The starting design was a nanobody that sat across a stretch of loops and helices on its target, a CdiI immunity protein domain-containing protein from Pseudonocardiaceae. All structures and binding effects described here were computed, and only experiments could confirm them.

Target sequence: MDLAQVFAGVPRVGVVNGCAYYYPQSELELLGGDPALVPDDLLMTFLCEAPSHWPEEQYGLLWRGFAPRILGLLEASPEEFLLGGLDFARFSEWPGEEQAAVREALRTMVRRAVTGDKPG

Starting nanobody, numbered sequentially along the chain: QVQLQESGGGLVQAGGSLRLSCAASGTTSNIAGMGWYRQAPGKEREFVAAIFVFGRTNYADSVKGRFTISRDNAKNTVYLQMNSLKPEDTAVYYCAVPYYRPGEDDDIVYWGQGTQVTVSS

Target Y21 lay among binder Y37, F47, A50, F52 and P98, hydrogen bonding to the backbone of binder G35 and A96. From CDR2, F54 and R56 rested on the target helix carrying M44 and T45, while N58 followed the loop around target Y21. CDR3 covered the target from C48 to H53 and reached its F81 and F88.

The first variant, A96S, ranked higher than the starting design and became the parent. Both alanine and serine at this CDR3 position bonded to target Y21 through the backbone. The added hydroxyl may have suited the polar surroundings of that bond, but the contacts themselves did not explain the gain.

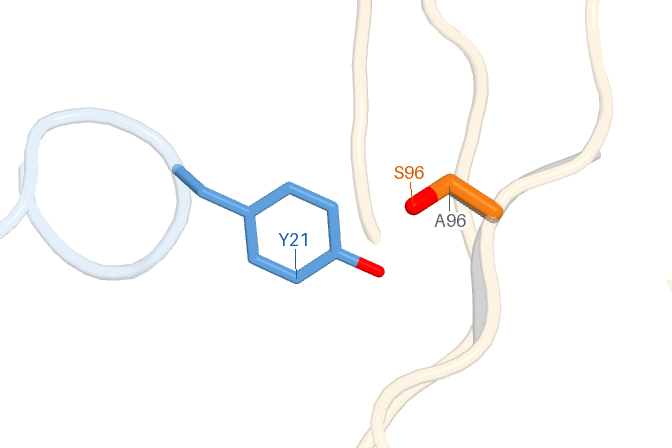
A96S beside target Y21, with the old side chain in gray, the new one in orange and the target in blue. The close-ups each come from a single predicted structure, whose polar contacts are dashed; the description keeps to bonds found in a majority of the models.

Combining F52H, S96G, Y100H and D106Y gave a far lower predicted affinity. In the parent, binder F52 lay against target Y21, Y22 and T45, binder Y100 covered target C48 to P51, and binder S96 and D106 bonded to target Y21 and S52, respectively. The variant could not be placed reliably, and no single mutation could be blamed.

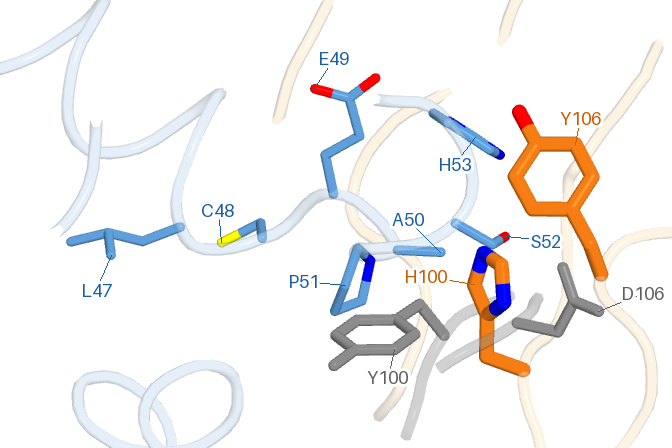
Y100H and D106Y laid onto the parent's pose, alongside target L47 to H53.

V53P, in CDR2, was predicted to be very harmful. The valine had no consistent partner, whereas the proline touched target C48, and binder Y100 lost its own contact with that cysteine. Proline restricts the backbone and may have reshaped the loop, so that a new contact came at the expense of an existing one.

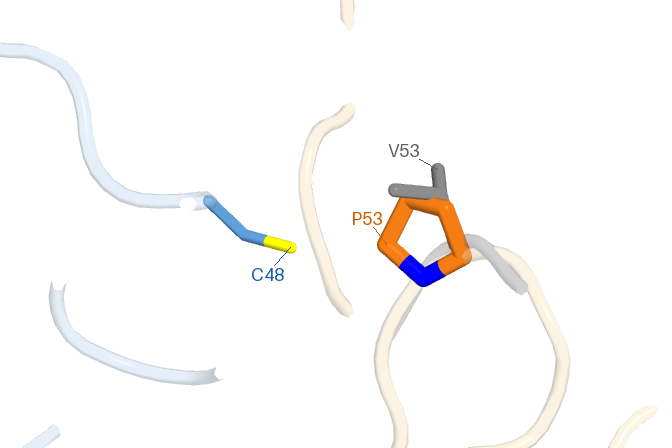
V53P near target C48, with the parent laid onto the variant's pose.

With P98M in CDR3, the design ranked far lower. The proline had nestled against target Y21 and Y22, and with methionine no dependable binding mode emerged. A compact ring stacks well on tyrosine, and methionine may have been a poor substitute in that role, though there were no new contacts to show why.

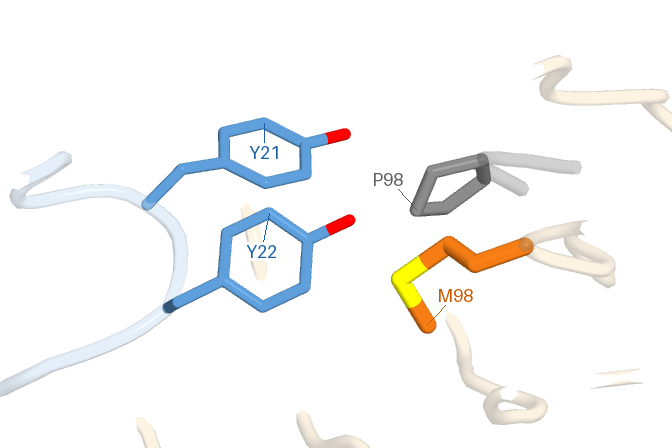
P98M next to target Y21 and Y22.

The CDR1 mutation G33D was expected to hurt badly. The glycine had only grazed target Y21, yet replacing it left the pose uncertain. Probably there was little room for a side chain so near the target's tyrosines, especially a carboxylate that would have to shed water.

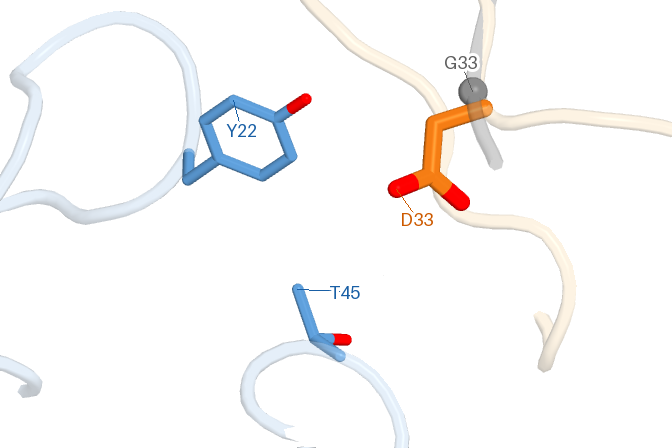
G33D superimposed on the parent's pose, with target Y22 and T45.

Predicted affinity was also far lower for D107I. This CDR3 aspartate had touched target A50 and hydrogen bonded to target H53, and the isoleucine variant had no convincing placement. An isoleucine side chain cannot make that bond, which suggested that the histidine needed a polar partner.

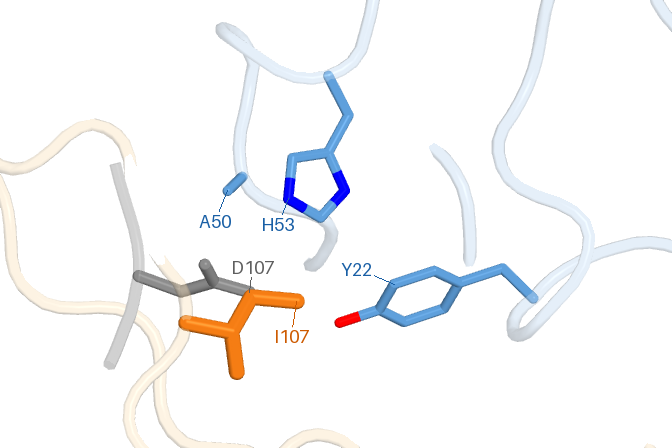
D107I among target Y22, A50 and H53.

Y100Q on its own ranked far below the parent. The tyrosine had lain along target C48, E49, A50 and P51, and without it the complex was not modelled with confidence. Glutamine can still hydrogen bond, so the likelier loss was the broad aromatic face, well suited to a proline and the small residues near it.

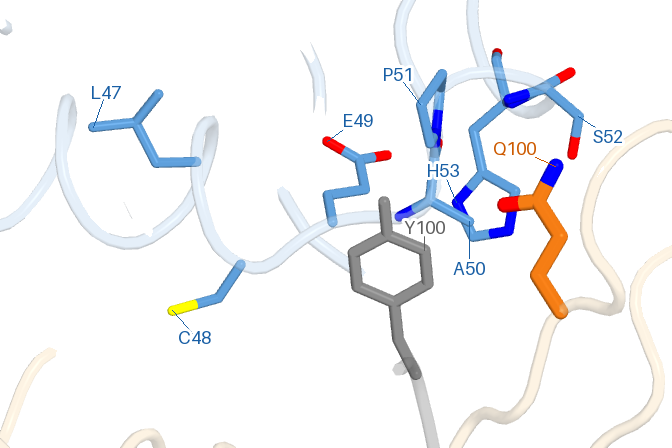
Y100Q laid onto the parent's pose, facing target L47 to H53.

Back in CDR2, R56N was predicted to be strongly harmful. The arginine had formed a salt bridge with target E27, bonded to target T45 and the backbone of target Y22, and leaned on the helix at D41, L42 and T45. The variant gave no trustworthy pose. A short, neutral asparagine presumably could not tie those parts of the target together.

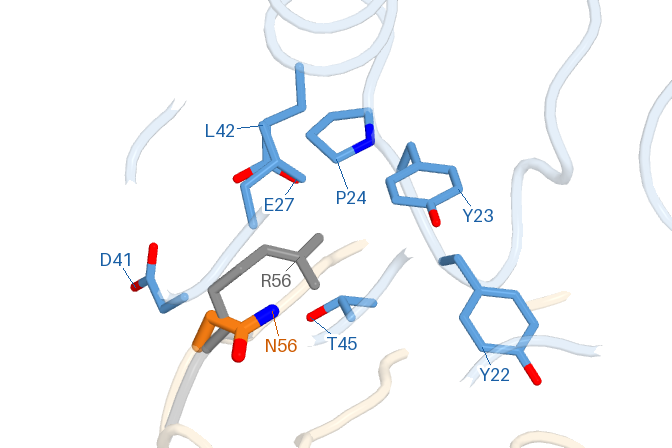
R56N overlaid on the parent's pose, with target Y22, E27, D41, L42 and T45.

The next variant carried F52V, P98R, P102T and D107E, and it ranked higher, so all four passed into the parent. Binder V52 kept target Y21 and Y22 but gave up T45, and binder R98 lay against the same tyrosines, as the proline had. Binder T102 touched target E80 as well as F81. The longer E107 retained the bond to target H53 and added one to target Y22.

CDR1 engaged too: A32 met target Y22, and the backbone of binder G33 and M34 bonded to target Y21. Meanwhile binder N58 lost its bond to the target Y21 backbone, and binder Y100 slipped off target E49 and A50. A closer hold on the tyrosines may have outweighed those losses, but the credit belonged to the set.

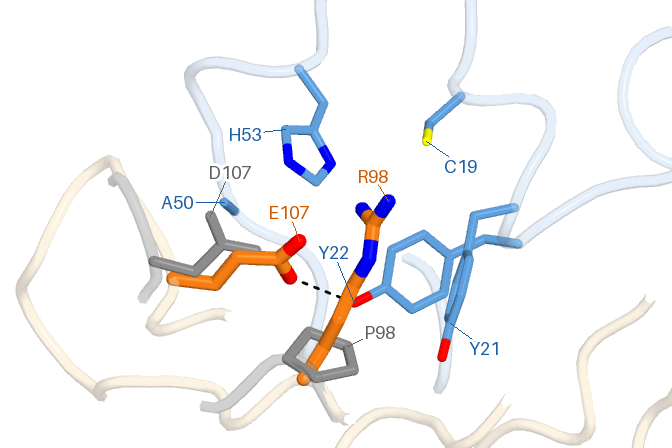
D107E and P98R with target C19, Y21, Y22, A50 and H53.

N30G, in CDR1, was expected to hurt. Neither residue made a lasting contact with the target, so the interface offered no explanation. Glycine may have loosened the loop leading to the residues around target Y21.

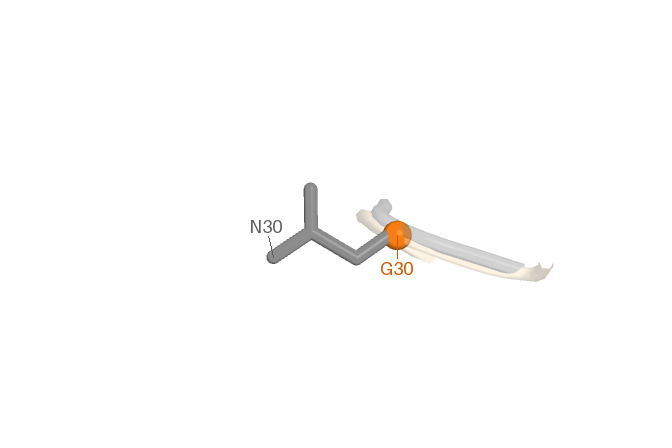
N30G, with no target residue near enough to be drawn.

Two positions along, A32N gave a higher predicted affinity and was carried forward. Asparagine preserved the alanine's contact with target Y22 and added a hydrogen bond to the backbone of target C48, which a methyl group cannot offer. Binder F54 spread onto target T45 and C48, and binder N58 regained its bond to target Y21, although binder E107 no longer packed against target Y22 and A50. The amide plausibly helped seat the binder on the helix.

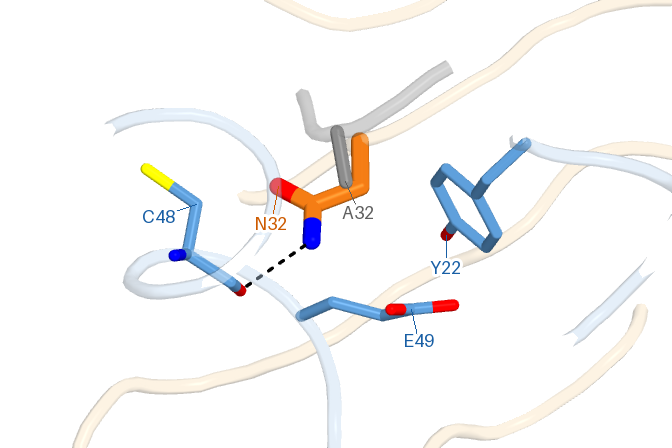
A32N beside target Y22, C48 and E49.

Together, N32Q, S96A, Y100K and E104S ranked lower than this new parent. Binder Q32 stayed on target Y22 but lost the bond to the target C48 backbone. Binder K100 now bonded to that backbone, while giving up the tyrosine's packing against target C48 and P51. Binder A96 kept its backbone bond, and position 104 remained at the fringe. Undoing the earlier A96S may have contributed, but the effects could not be separated.

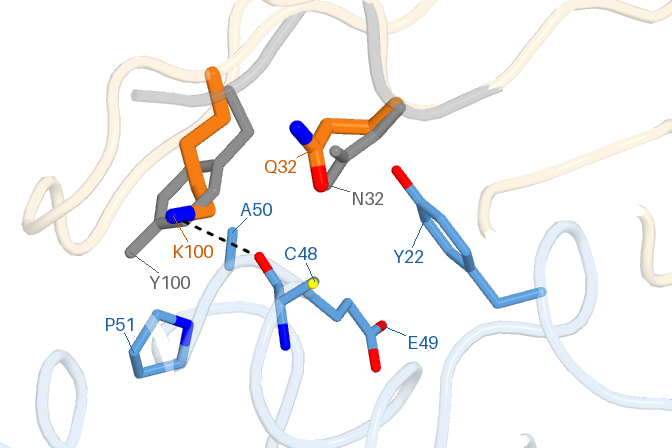
Y100K and N32Q with target Y22 and C48 to P51.

A variant with A50V, Y100L, T102H and D106L had a much lower predicted affinity. Binder L100 reached only target A50, and binder L106 lost the hydrogen bond to target S52, while binder H102 touched target E80 and F81. Binder V50 still met target Y21, but the backbone bonds from binder G33, M34 and G35 to that tyrosine disappeared. The bulkier valine might have displaced the ring, although it was never tested alone.

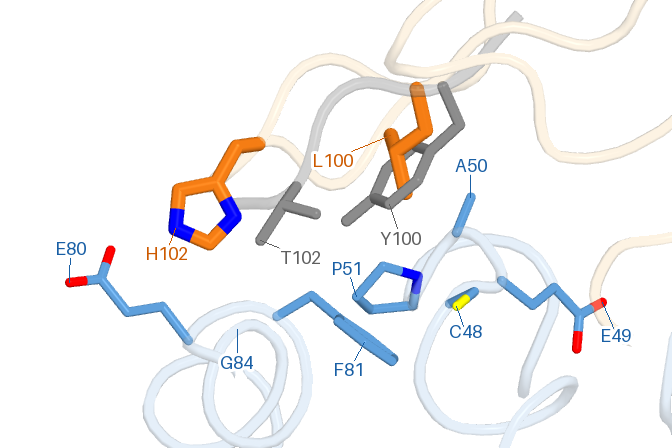
Y100L and T102H near target C48 to P51, E80, F81 and G84.

The set A50G, F54Y, S96G and R98Q was expected to hurt severely. In the parent, binder A50, S96 and R98 all contacted target Y21, and binder F54 covered target M44, T45 and C48. No reliable complex was obtained. The glycines may have slackened the pocket around the tyrosine, but any of the mutations could have been responsible.

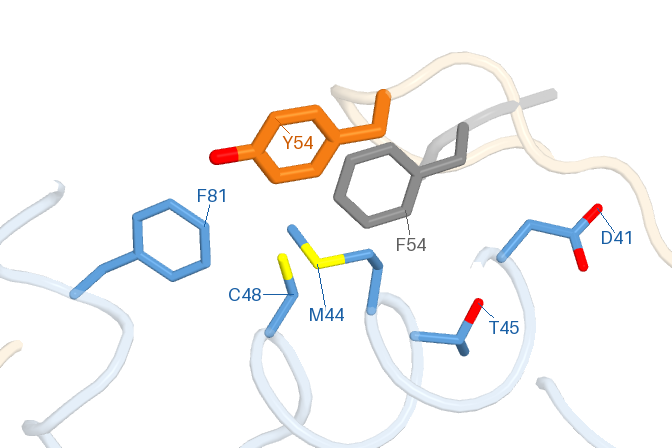
F54Y with target D41, M44, T45, C48 and F81.

The single reversion E107D ranked lower. Aspartate still bonded to target H53 and touched target A50, but the bond to target Y22 was gone, and binder N58 traded a bond to the backbone of target Y21 for one to Y23. Since the charge was unchanged, glutamate's advantage probably lay in its extra methylene, which let it span the histidine and the tyrosine.

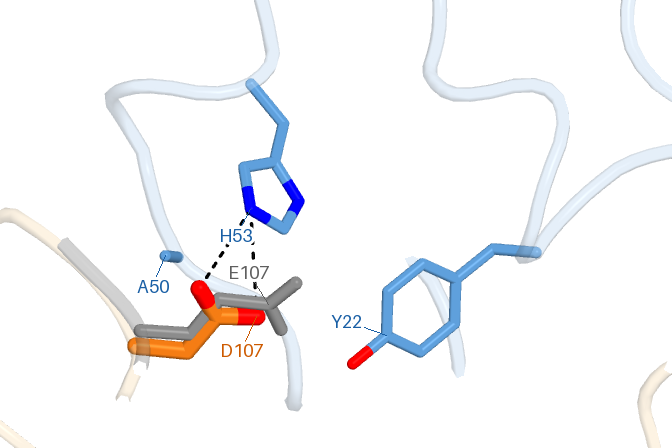
E107D among target Y22, A50 and H53.

V53D was predicted to be harmful. In this parent the CDR2 valine rested against target T45, and aspartate replaced that packing with a hydrogen bond from its own backbone. The carboxylate gained no evident partner, so it may have paid to approach an already acidic helix with little in return.

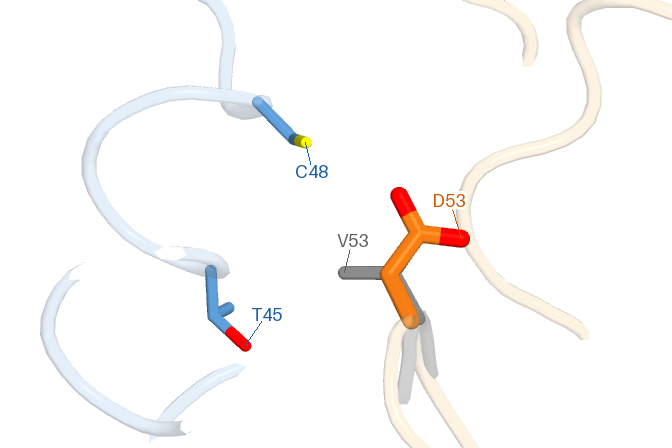
V53D beside target T45 and C48.

For S96H, predicted affinity was lower than the parent's. Histidine pressed against target Y21, but the backbone hydrogen bond seen with both serine and alanine was lost. The ring likely crowded the tyrosine away from the geometry that bond required.

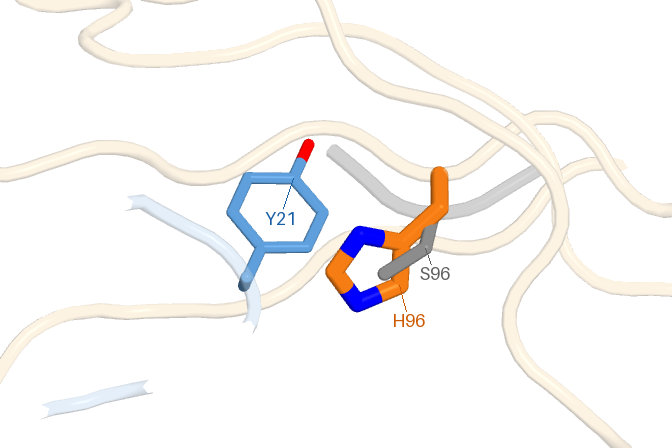
S96H next to target Y21.

N58Y, in CDR2, ranked far lower. Asparagine had bonded to the backbone of target A20 and Y21; tyrosine instead lay against target Y22, P24 and E27 and bonded to E27. Binder R56 even gained a salt bridge with target D41. However, binder N32 left target Y22, and binder G33 and M34 lost their bonds to target Y21. The large ring seemed to shift the target loop, and the new contacts did not compensate.

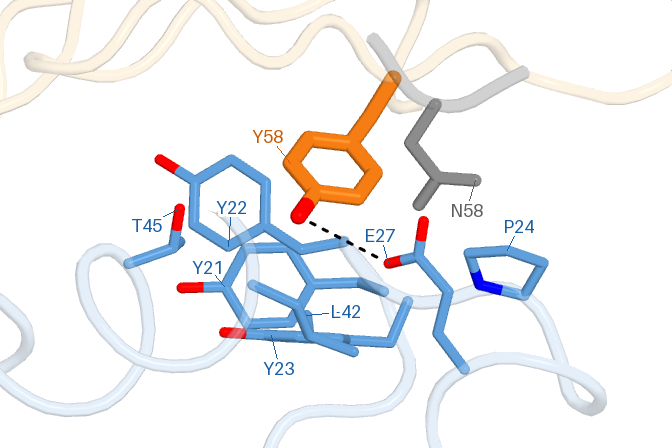
N58Y with target Y21 to P24, E27, L42 and T45.

The best design was therefore the one produced by A32N, which also carried F52V, S96 in place of A96, P98R, P102T and D107E. It ranked far higher than the starting nanobody, and its interface was modelled with confidence.

Final sequence: QVQLQESGGGLVQAGGSLRLSCAASGTTSNINGMGWYRQAPGKEREFVAAIVVFGRTNYADSVKGRFTISRDNAKNTVYLQMNSLKPEDTAVYYCSVRYYRTGEDDEIVYWGQGTQVTVSS

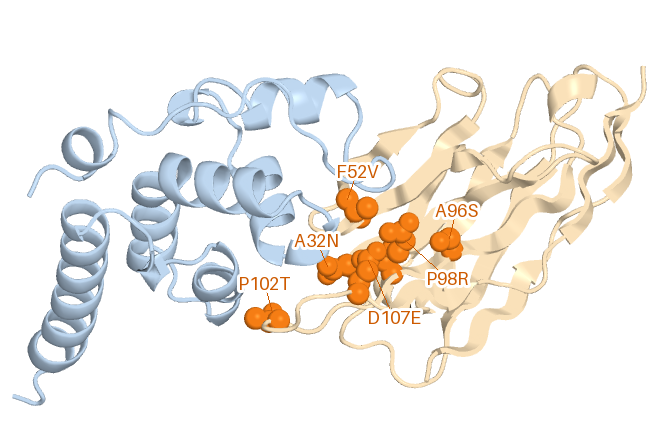
The final complex, with the target in pale blue, the binder in pale orange and the side chains that differ from the start as orange spheres.

Overall, the predictions favored a binder that enclosed target Y21 and held the neighboring Y22. Binder Y37, F47, A50, V52 and R98 supplied the packing, and the backbone at binder positions 33 to 35 and 96 supplied hydrogen bonds. That arrangement did best with glycine at 33, a small serine at 96, and asparagines at 32 and 58 to bond with the target's backbone. Around it, the favored binder had an arginine at 56 reaching target E27, hydrophobic residues at 53 and 54 on the helix, a tyrosine at 100 over target C48 to P51, and a glutamate at 107 linking target Y22 and H53. It also kept D105 and D106 bonded to target S52.

The predictions disfavored, on the binder, bulky rings at 58 or 96, aspartate at 33 or 53, proline at 53, glycine at 30, methionine at 98, a hydrophobic residue at 107, and the loss of R56 or Y100. Extra contacts were not expected to help when they came at the cost of the backbone bonds around target Y21.